# Mutating a minibinder against a bacterial GNAT family N-acetyltransferase

The target was a bacterial GNAT family N-acetyltransferase.

Target sequence: MKRPALRFQCLPFDLLDAGRLYQIMTLRQEVFVVEQACAYLDADGKDLLCHHILGYHPDGRLWAYARIIPPGLSYEGYVSIGRVVTAPEARRFGYGKELMAESVAYIESLYGKAPVKISAQAYLIGFYASFGFKTVGEEYLEDGIPHIGMVRGGG

Starting binder: DEEEEEAQRILERLMRRFLRLLREYIREFRREGILTEEVIRRLRRVRRAAQEVMDAPGDQGERHMEEIIERLRELREEIIEEGRRRRRRRRR

A model of the two together, with the target as the first chain:
């Protein structure tokens, strides 16, 4: 089966029309709420201040998403990336690398050389390092799964 | 290529297994009256870890997903035991 090429777009919240917002919230609810059969409030108020990265299947379905979090909202002095997700039907094609590459490119377009920080699973250090992230600080556990801070850019 | 496609299929199968177990455990915790907000947050963190490996597997993706499935099983046992201790304290 041929891997569809996704079309990416990056919009601040104010430029999301109702249709795009509906697609974003549908995808996040499908993956973060429905798949685990546990309710929680996924809309956390940060969305209003973020840029939203949308990756579309050629037929218009939203298959990949992330949000760019401005400096000071998650980490003082750092841009960050959150709510990274691919649609269940897109998982077989492995769009994670492409989504991260687009995210980094959009961050550079919006914020220049500003540093980016994430909390990464230790399992994924190699993945993030391939995009220029480097570990900072020491590992810590989140429910038995090791994590570490990672930073890209800055000085 | 064929190696990457096969690896991705294996990962998808492991993710489906993870989600099936997660749903089973949530139903169990609900029946036992121990599906608290704290328990939900803990399960979501393990769920997020599985999602991240699924989306960015690397060479070790299969092994990492298997370890996360085992962590989910361990977490279930911890949650059940914590719930039993809470009931014993309330009855005293």
């Amino acid at each position: 089966m041929k891997r569809p090429a996704l079309r990416f777009q990056c919009l601040p919240f104010d430029l999301l029309d109702a249709g795009r917002l509906y697609q974003i919230m549908t995808l996040r609810q499908e993956v973060f709420v429905v798949e685990q059969a546990c309710a929680y409030l996924d809309a956390d108020g940060k969305d209003l201040l973020c840029h939203h990265i949308l990756g579309y299947h050629p037929d218009g379905r939203l298959w990949a998403y992330a949000r760019i979090i401005p400096p000071g909202l998650s980490y003082e002095g750092y841009v960050s990336i959150g709510r990274v997700v691919t649609a269940p039907e897109a998982r077989r094609f492995g769009y994670g690398k492409e989504l991260m590459a687009e995210s980094v490119a959009y961050i550079e377009s919006l914020y220049g050389k500003a540093p980016v920080k994430i909390s990464a699973q230790a399992y994924l250090i190699g993945f993030y390092a391939s995009f220029g992230f480097k570990t900072v600080g020491e590992e810590y556990l989140e429910d038995g799964i090791p994590h570490i801070g990672m930073v890209r850019g800055g000085g | 290529d064929e190696e990457e496609e096969e690896a991705q299929r294996i990962l998808e199968r492991l993710m489906r297994r993870f989600l099936r177990l997660l749903r089973e455990y949530i139903r169990e915790f609900r029946r036992e009256g121990i599906l608290t907000e704290e328990v939900i947050r803990r399960l979501r963190r393990v769920r997020r870890a599985a999602q991240e490996v699924m989306d960015a597997p690397g060479d070790q993706g299969e092994r990492h997903m298997e370890e996360i499935i085992e962590r989910l099983r361990e977490l279930r046992e911890e949650i059940i035991e914590e719930g039993r201790r809470r009931r014993r304290r309330r009855r005293r």

All structures and binding effects here were computed rather than measured, so they may not hold in an experiment.

## Helix 2 and its neighbours

The first design changed binder Arg30 to Asn, Arg42 to Thr, Arg44 to Leu and Arg47 to Tyr. Predicted affinity fell sharply. On helix 2, Arg42 and Arg47 had formed salt bridges with target Asp143 and Glu35, while Arg44 lay against target Tyr40. Arg30, on helix 1, had hydrogen-bonded to the target's Ala37 backbone. The variant could not be placed reliably, perhaps because so much positive charge was removed opposite acidic residues.

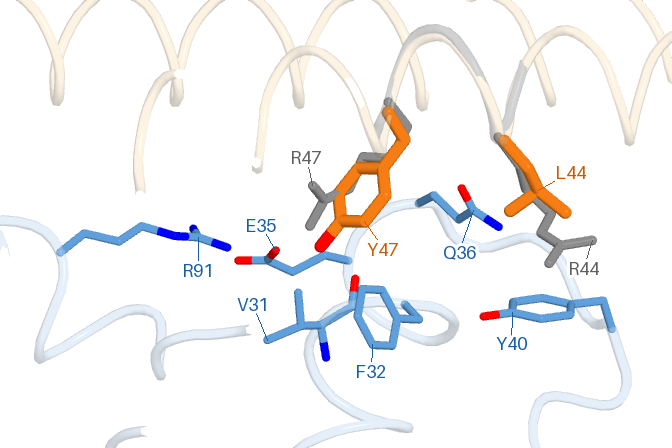
Arg47 to Tyr and Arg44 to Leu, overlaid on the earlier pose near target Val31, Glu35 and Tyr40, with old side chains gray, new ones orange and target residues blue. Only one of the repeated predictions is pictured each time, with dashes for its possible hydrogen bonds; the text goes by what most predictions agree on, which may be fewer bonds.

With Leu19 to Lys, Leu22 to Ser, Asp55 to Ile and His64 to Leu, the binder was predicted to engage less strongly than the running best, still the starting sequence. Lys19 gained a salt bridge to target Glu35, but binder Arg47 lost its own. Ser22 hardly reached target Gln36, while Leu64 stayed against target Tyr123. Ile55 exchanged hydrogen bonds with target Thr86 and Gly96 for packing against Val84 and Val85, possibly a poor trade.

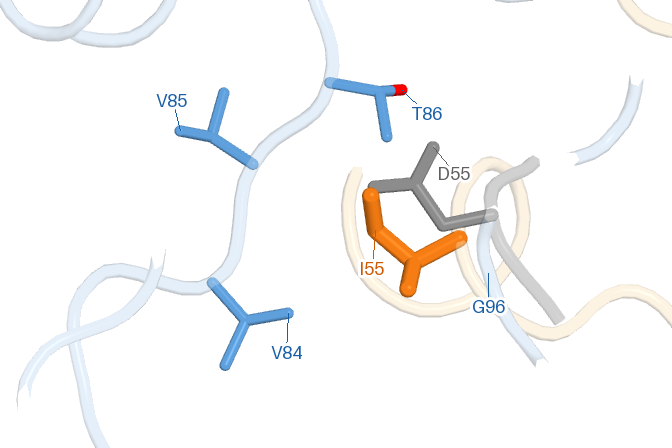
Asp55 to Ile beside target Val84, Val85, Thr86 and Gly96.

After binder Arg44 to Ser, Ala49 to Pro, Glu67 to Arg and Arg71 to Glu, modelled affinity stood far below that of the running best. No trustworthy pose emerged. The Ala49 backbone had hydrogen-bonded to target Gln121, and proline could have distorted that stretch of helix 2. Both charge reversals on helix 3 also replaced hydrogen-bonding residues: Glu67 had reached target Tyr123, and Arg71 the target's Asp143 backbone.

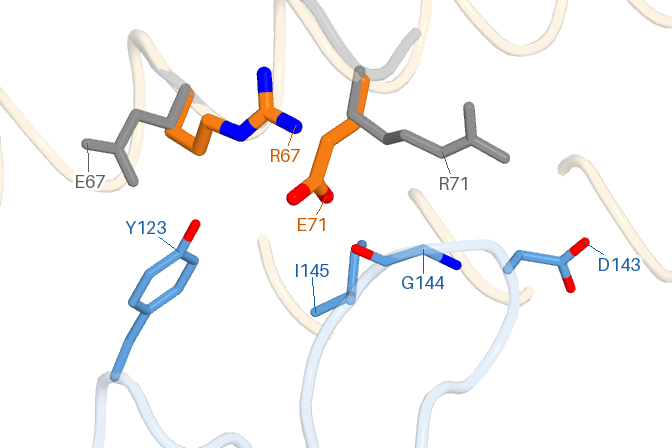
Arg71 to Glu and Glu67 to Arg, superimposed on the earlier pose near target Tyr123, Asp143 and Ile145.

Binder Arg47 to Gly, Met54 to Val, Asp59 to Pro and Arg85 to Glu together reduced expected affinity. The binder adopted a different pose, in which Gly47 only grazed target Leu141 and Gly144, and position 54 no longer rested on target Arg91. Positions 59 and 85 had no persistent target contact before or after. With the whole binder repositioned, no single mutation could be blamed.

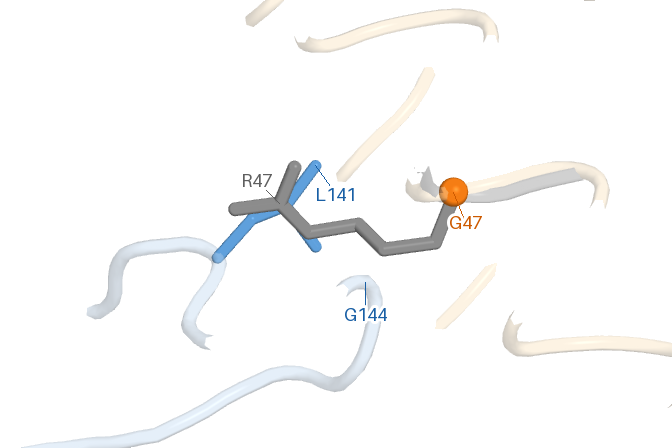
Arg47 to Gly near target Leu141 and Gly144, with the old binder overlaid on the new pose.

The next design combined Glu12 to Gln, Glu52 to Lys, Met54 to Leu and Glu67 to Asp. The computed outcome was strongly negative for binding, with no dependable pose. Binder Glu52 and Glu67 had hydrogen-bonded to target Gln121 and Tyr123, while Met54 touched target Arg91 and Glu12 brushed target Arg92. Lysine cannot accept a hydrogen bond as glutamate does, and aspartate has less reach, so either might have contributed.

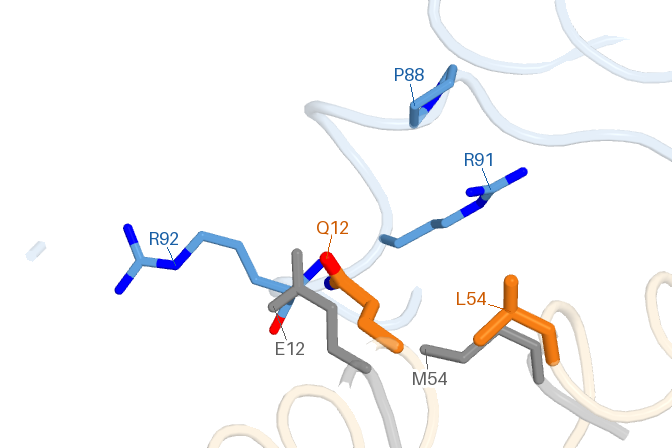
Glu12 to Gln and Met54 to Leu near target Pro88, Arg91 and Arg92.

For binder Leu19 to Tyr with Arg42 to Tyr, the predicted change in binding was a large decrease. Leu19 had rested on target Glu35, and Arg42 had paired with target Asp143. Tyrosine offered more bulk at the first site and no positive charge at the second, but without a credible pose these remained only possible explanations.

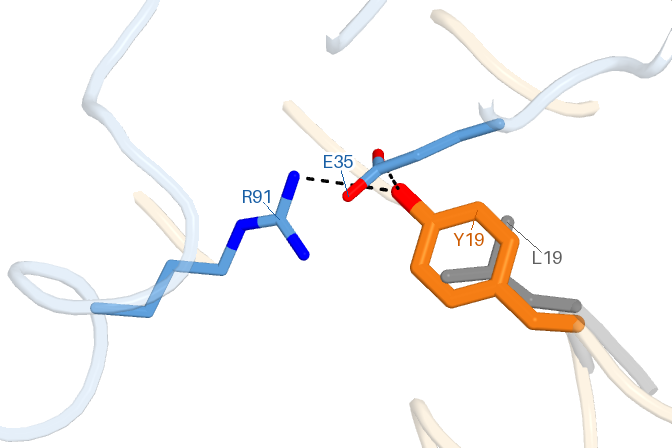
Leu19 to Tyr beside target Glu35 and Arg91.

Predicted affinity for the Glu52 to Met and Val53 to Leu design went down. Binder Met52 lay against target Leu124, giving up the hydrogen bond to target Gln121, while Leu53 made only marginal contact, as valine had. Binder Arg47 also switched from its salt bridge with target Glu35 to a hydrogen bond with Gln36. The added hydrophobic contact apparently did not cover the polar losses.

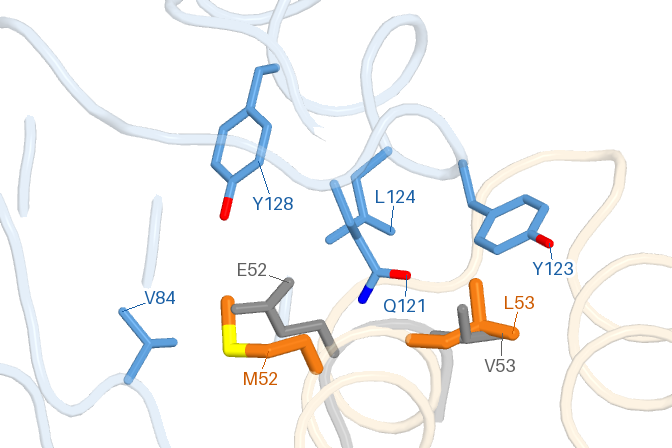
Glu52 to Met and Val53 to Leu near target Gln121, Tyr123 and Leu124.

With Met54 to Val alone, the binder was modelled as engaging more strongly, and this design became the running best. Valine still sat against target Arg91, and helix 1 gained contacts nearby: binder Gln8 with target Gly94, and binder Met15 with Arg91. The shorter side chain may have let helix 1 settle closer, although binder Arg9 also approached the like-charged target Arg92. The same mutation had appeared in the fourth design, where its companions presumably masked the benefit.

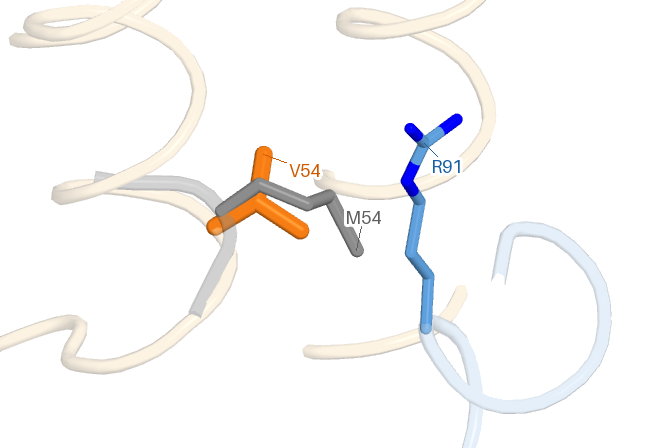
Met54 to Val beside target Arg91.

## Around the target's Asp143 loop and Tyr123

Once binder Arg45 to Phe and Ala49 to Lys were added, expected affinity stood below that of the new running best. Phe45 lay across target Glu142, Asp143 and His147. Lys49 kept the backbone bond to target Gln121, reached Ile145 and hydrogen-bonded to His147. However, the salt bridge from position 45 to Asp143 disappeared, as did binder Val53's contact with target Tyr123. Charge pairing may have mattered more at this acidic patch than extra packing.

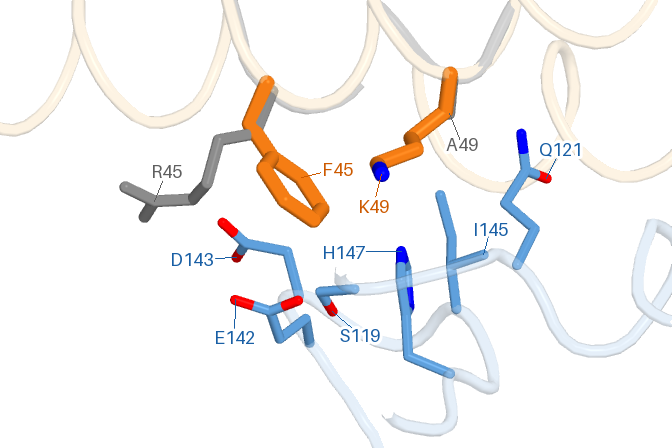
Ala49 to Lys and Arg45 to Phe near target Gln121, Glu142, Asp143 and His147.

Binder Glu12 to Asp, Arg23 to Glu, Arg42 to Gln and Glu52 to Leu greatly reduced computed affinity. No convincing pose was found. Glu12 had touched target Arg92, and the other three had made polar links to the target: Arg23 to the Glu35 backbone, Arg42 to Asp143 and Glu52 to Gln121. Glu23 might also have been repelled by target Glu35.

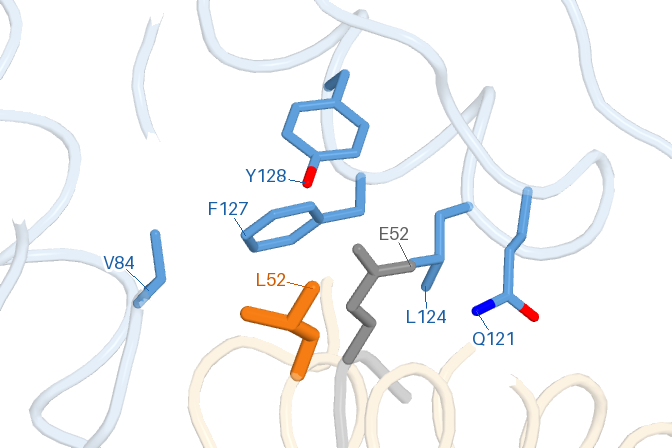
Glu52 to Leu among target Val84, Gln121, Leu124, Phe127 and Tyr128.

Another design carried Arg23 to Met, Arg42 to Leu, Arg48 to Asp and Gln60 to Leu. Against the running best, the prediction was heavily negative for binding, and the binder's placement was uncertain. Gln60 had only skimmed target Tyr123, but the three arginines had held the target's Glu35 backbone, Asp143 and Glu142, respectively. Hydrophobic replacements could not make those bonds, and Asp48 probably turned an attraction into a repulsion.

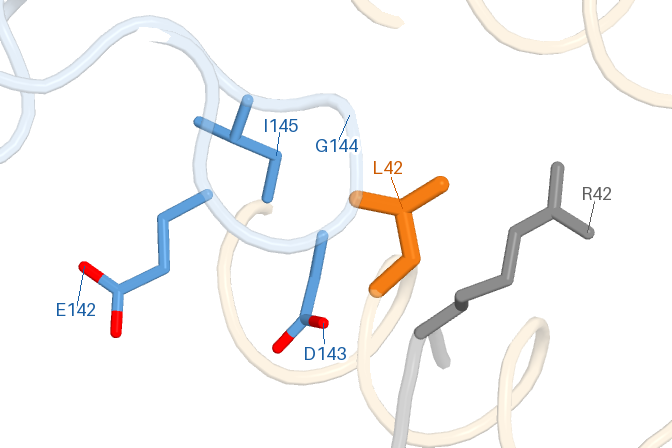
Arg42 to Leu beside target Glu142, Asp143, Gly144 and Ile145.

For binder Leu19 to His and Arg71 to His, the modelled change was a steep decrease in binding. His19 still touched target Glu35. His71 lost arginine's bond to the target's Asp143 backbone but bonded to Tyr123 and the Gly144 backbone. Elsewhere, binder Gln8 and Arg23 lost packing against target Gly94 and Gln36. These modest changes did not explain so large a drop.

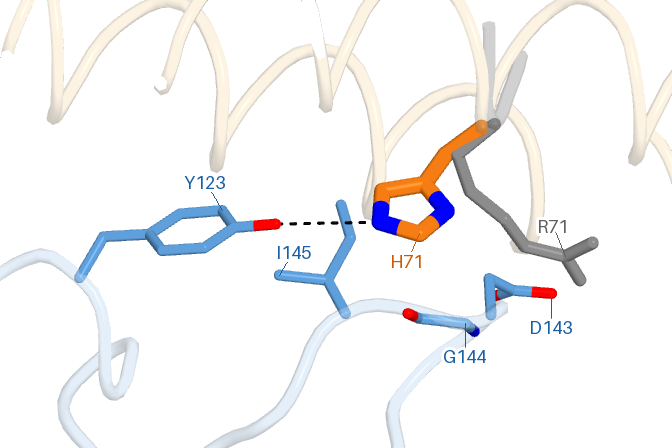
Arg71 to His near target Tyr123, Asp143, Gly144 and Ile145.

With His64 to Tyr and Glu67 to Phe on binder helix 3, predicted affinity went up, and both were carried forward. Tyr64 kept histidine's contact with target Tyr123. Glu67 had lacked a stable partner in the running best, whereas Phe67 rested against target Pro146. Aromatic rings pack well with tyrosine and proline, which plausibly explained the gain, although neither mutation was tested alone.

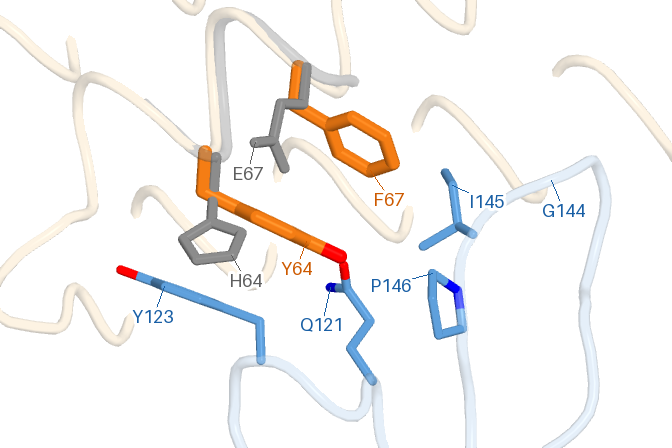
His64 to Tyr and Glu67 to Phe near target Tyr123, Ile145 and Pro146.

## Helix 1 and the target's Arg91 region

The design with Gln8 to Asp, Met15 to Asp, Arg23 to Asn and Arg47 to Asn was expected to engage far less strongly than the running best. It yielded no reliable pose. Binder Gln8 had bonded to the target's Arg91 backbone, and Met15 had leaned on the same residue. Arg23 had covered target Glu35 through Ala37, and Arg47 had contacted target Phe32 and Gln36. All four replacements were shorter and may have failed to reach.

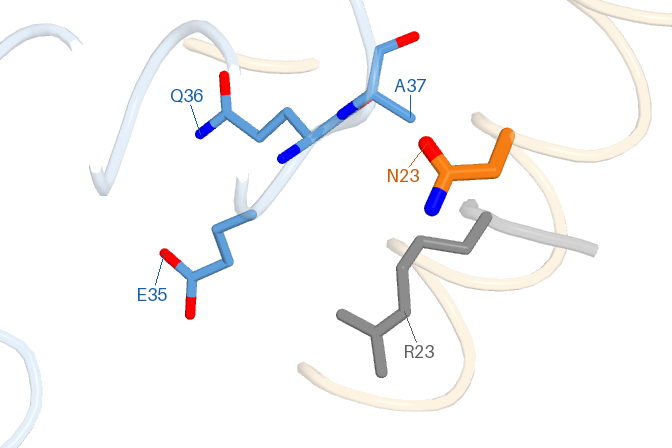
Arg23 to Asn beside target Glu35, Gln36 and Ala37.

After binder Glu12 to Gln and Ile68 to Met, computed affinity stood below that of the running best. Met68 made fuller contact with target Ile145 than isoleucine had. However, Glu12 had lain against target Arg91 and Arg92, whereas Gln12 only brushed Pro88 and Arg92, and binder Gln8 and Met15 lost packing too. Removing a negative charge beside two arginines may have loosened this end of helix 1.

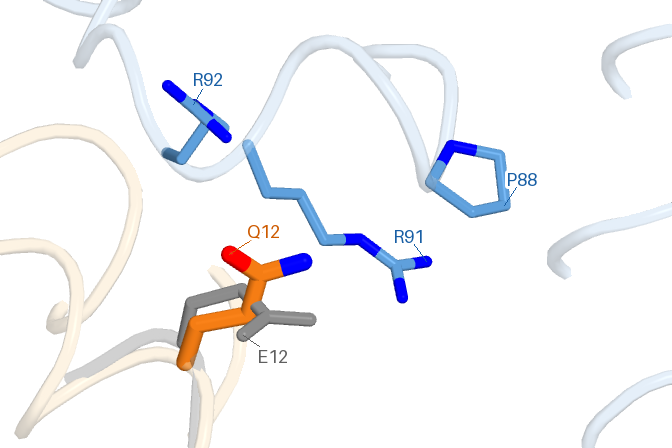
Glu12 to Gln near target Pro88, Arg91 and Arg92.

Binder Met15 to Phe, Arg47 to Gly, Val53 to Leu and Pro57 to Gln improved predicted affinity, and all four entered the running best. The pose shifted. Phe15 stayed on target Arg91, position 53 moved from target Tyr123 to Leu124, and Gly47 gave up arginine's hold on target Phe32 and Gln36, while binder Arg48 came to rest on Phe32. In the binder loop, Pro57 had scarcely reached target Tyr123, but Gln57 lay along target Gly94 through Lys97, hydrogen-bonding to the backbones of Gly94, Gly96 and Lys97.

Glutamine can both donate and accept hydrogen bonds, making it a plausible match for exposed backbone, but the credit belonged to the whole set. Gly47 and Leu53 had each appeared in a design that fared worse, so their value may have depended on context.

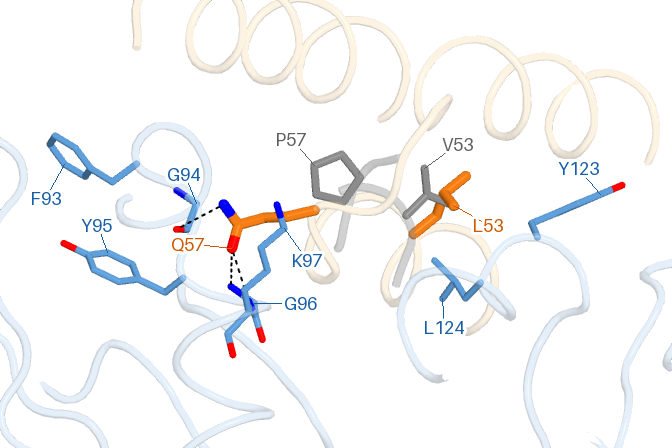
Pro57 to Gln and Val53 to Leu near target Gly94 through Lys97, Tyr123 and Leu124.

For binder Gln8 to Arg with Glu12 to Met, the computed outcome was essentially flat, and neither was kept. Position 8 moved its hydrogen bond from the target's Arg91 backbone to that of Arg92, and Met12 preserved the packing against Arg91. Binder Gln57 gained a bond to the Arg91 backbone, while binder Asp55 lost its salt bridge to that residue. Gains and losses seemed to cancel, suggesting that packing at position 12 could suffice without a negative charge.

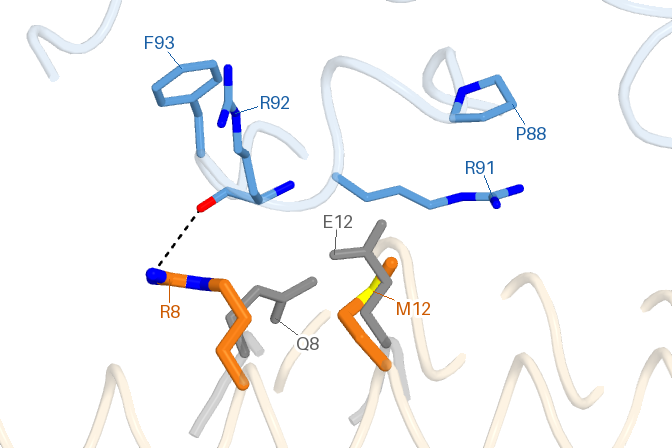
Gln8 to Arg and Glu12 to Met near target Pro88, Arg91, Arg92 and Phe93.

Binder Phe15 to Tyr produced no appreciable change in predicted binding, so phenylalanine stayed. Tyr15 remained against target Arg91, added packing with target Glu35 and hydrogen-bonded to Glu35 and Gln36. Those bonds may only have repaid the cost of taking the polar groups away from water.

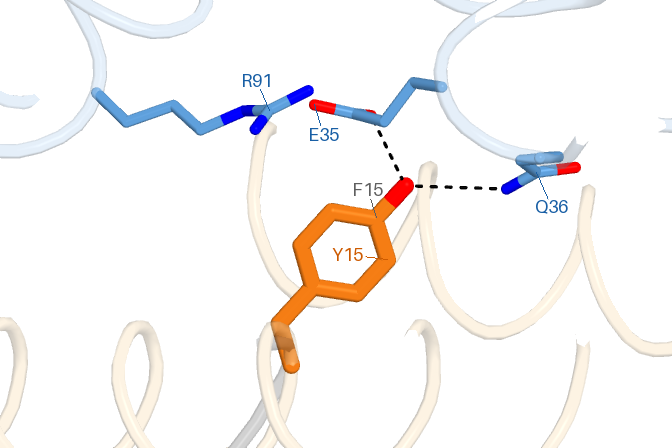
Phe15 to Tyr beside target Glu35, Gln36 and Arg91.

## The interface as a whole

The best design overall carried Met15 to Phe, Arg47 to Gly, Val53 to Leu, Met54 to Val, Pro57 to Gln, His64 to Tyr and Glu67 to Phe. It was predicted to bind far better than the starting binder, with a confidently modelled interface.

Its sequence: DEEEEEAQRILERLFRRFLRLLREYIREFRREGILTEEVIRRLRRVGRAAQELVDAQGDQGERYMEFIIERLRELREEIIEEGRRRRRRRRR

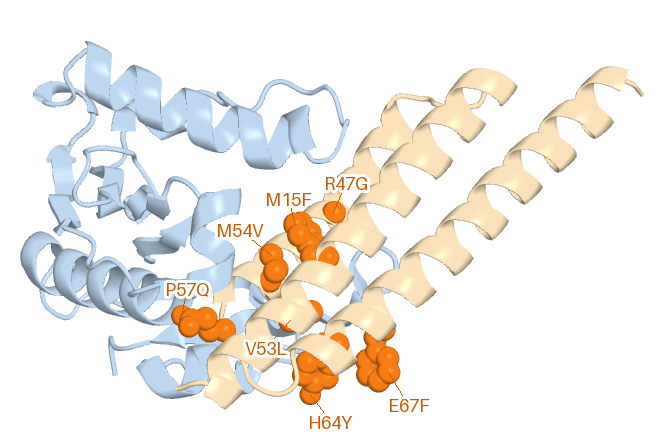
The whole final complex, with the target pale blue, the binder pale orange and side chains that differ from the start as orange spheres.

The predictions favored keeping the binder's polar anchors: Arg42 and Arg45 against target Asp143, Arg71 and Arg23 on the target's Asp143 and Glu35 backbones, Glu52 at target Gln121, and Asp55 at target Thr86, Arg91 and Gly96. These were only mutated alongside other positions, so their individual importance remained an inference.

Around them, the predictions favored compact Val54 against target Arg91, the only gain traced to a single mutation, with Phe or Tyr about equal at binder position 15. The preferred combinations also placed Leu19 against target Glu35 and Gln36, Leu53 against target Leu124, and a glutamine at position 57 along the target's Gly94 to Lys97 backbone. Aromatics were favored at binder positions 64 and 67, both of which ended up against target Tyr123.

The predictions went against designs that stripped arginines from opposite target Asp143, replaced binder Arg23 or Glu52, or put proline in the middle of helix 2. Extra packing or hydrogen bonds were no guarantee of better predicted binding, especially when they came at the expense of an existing polar anchor.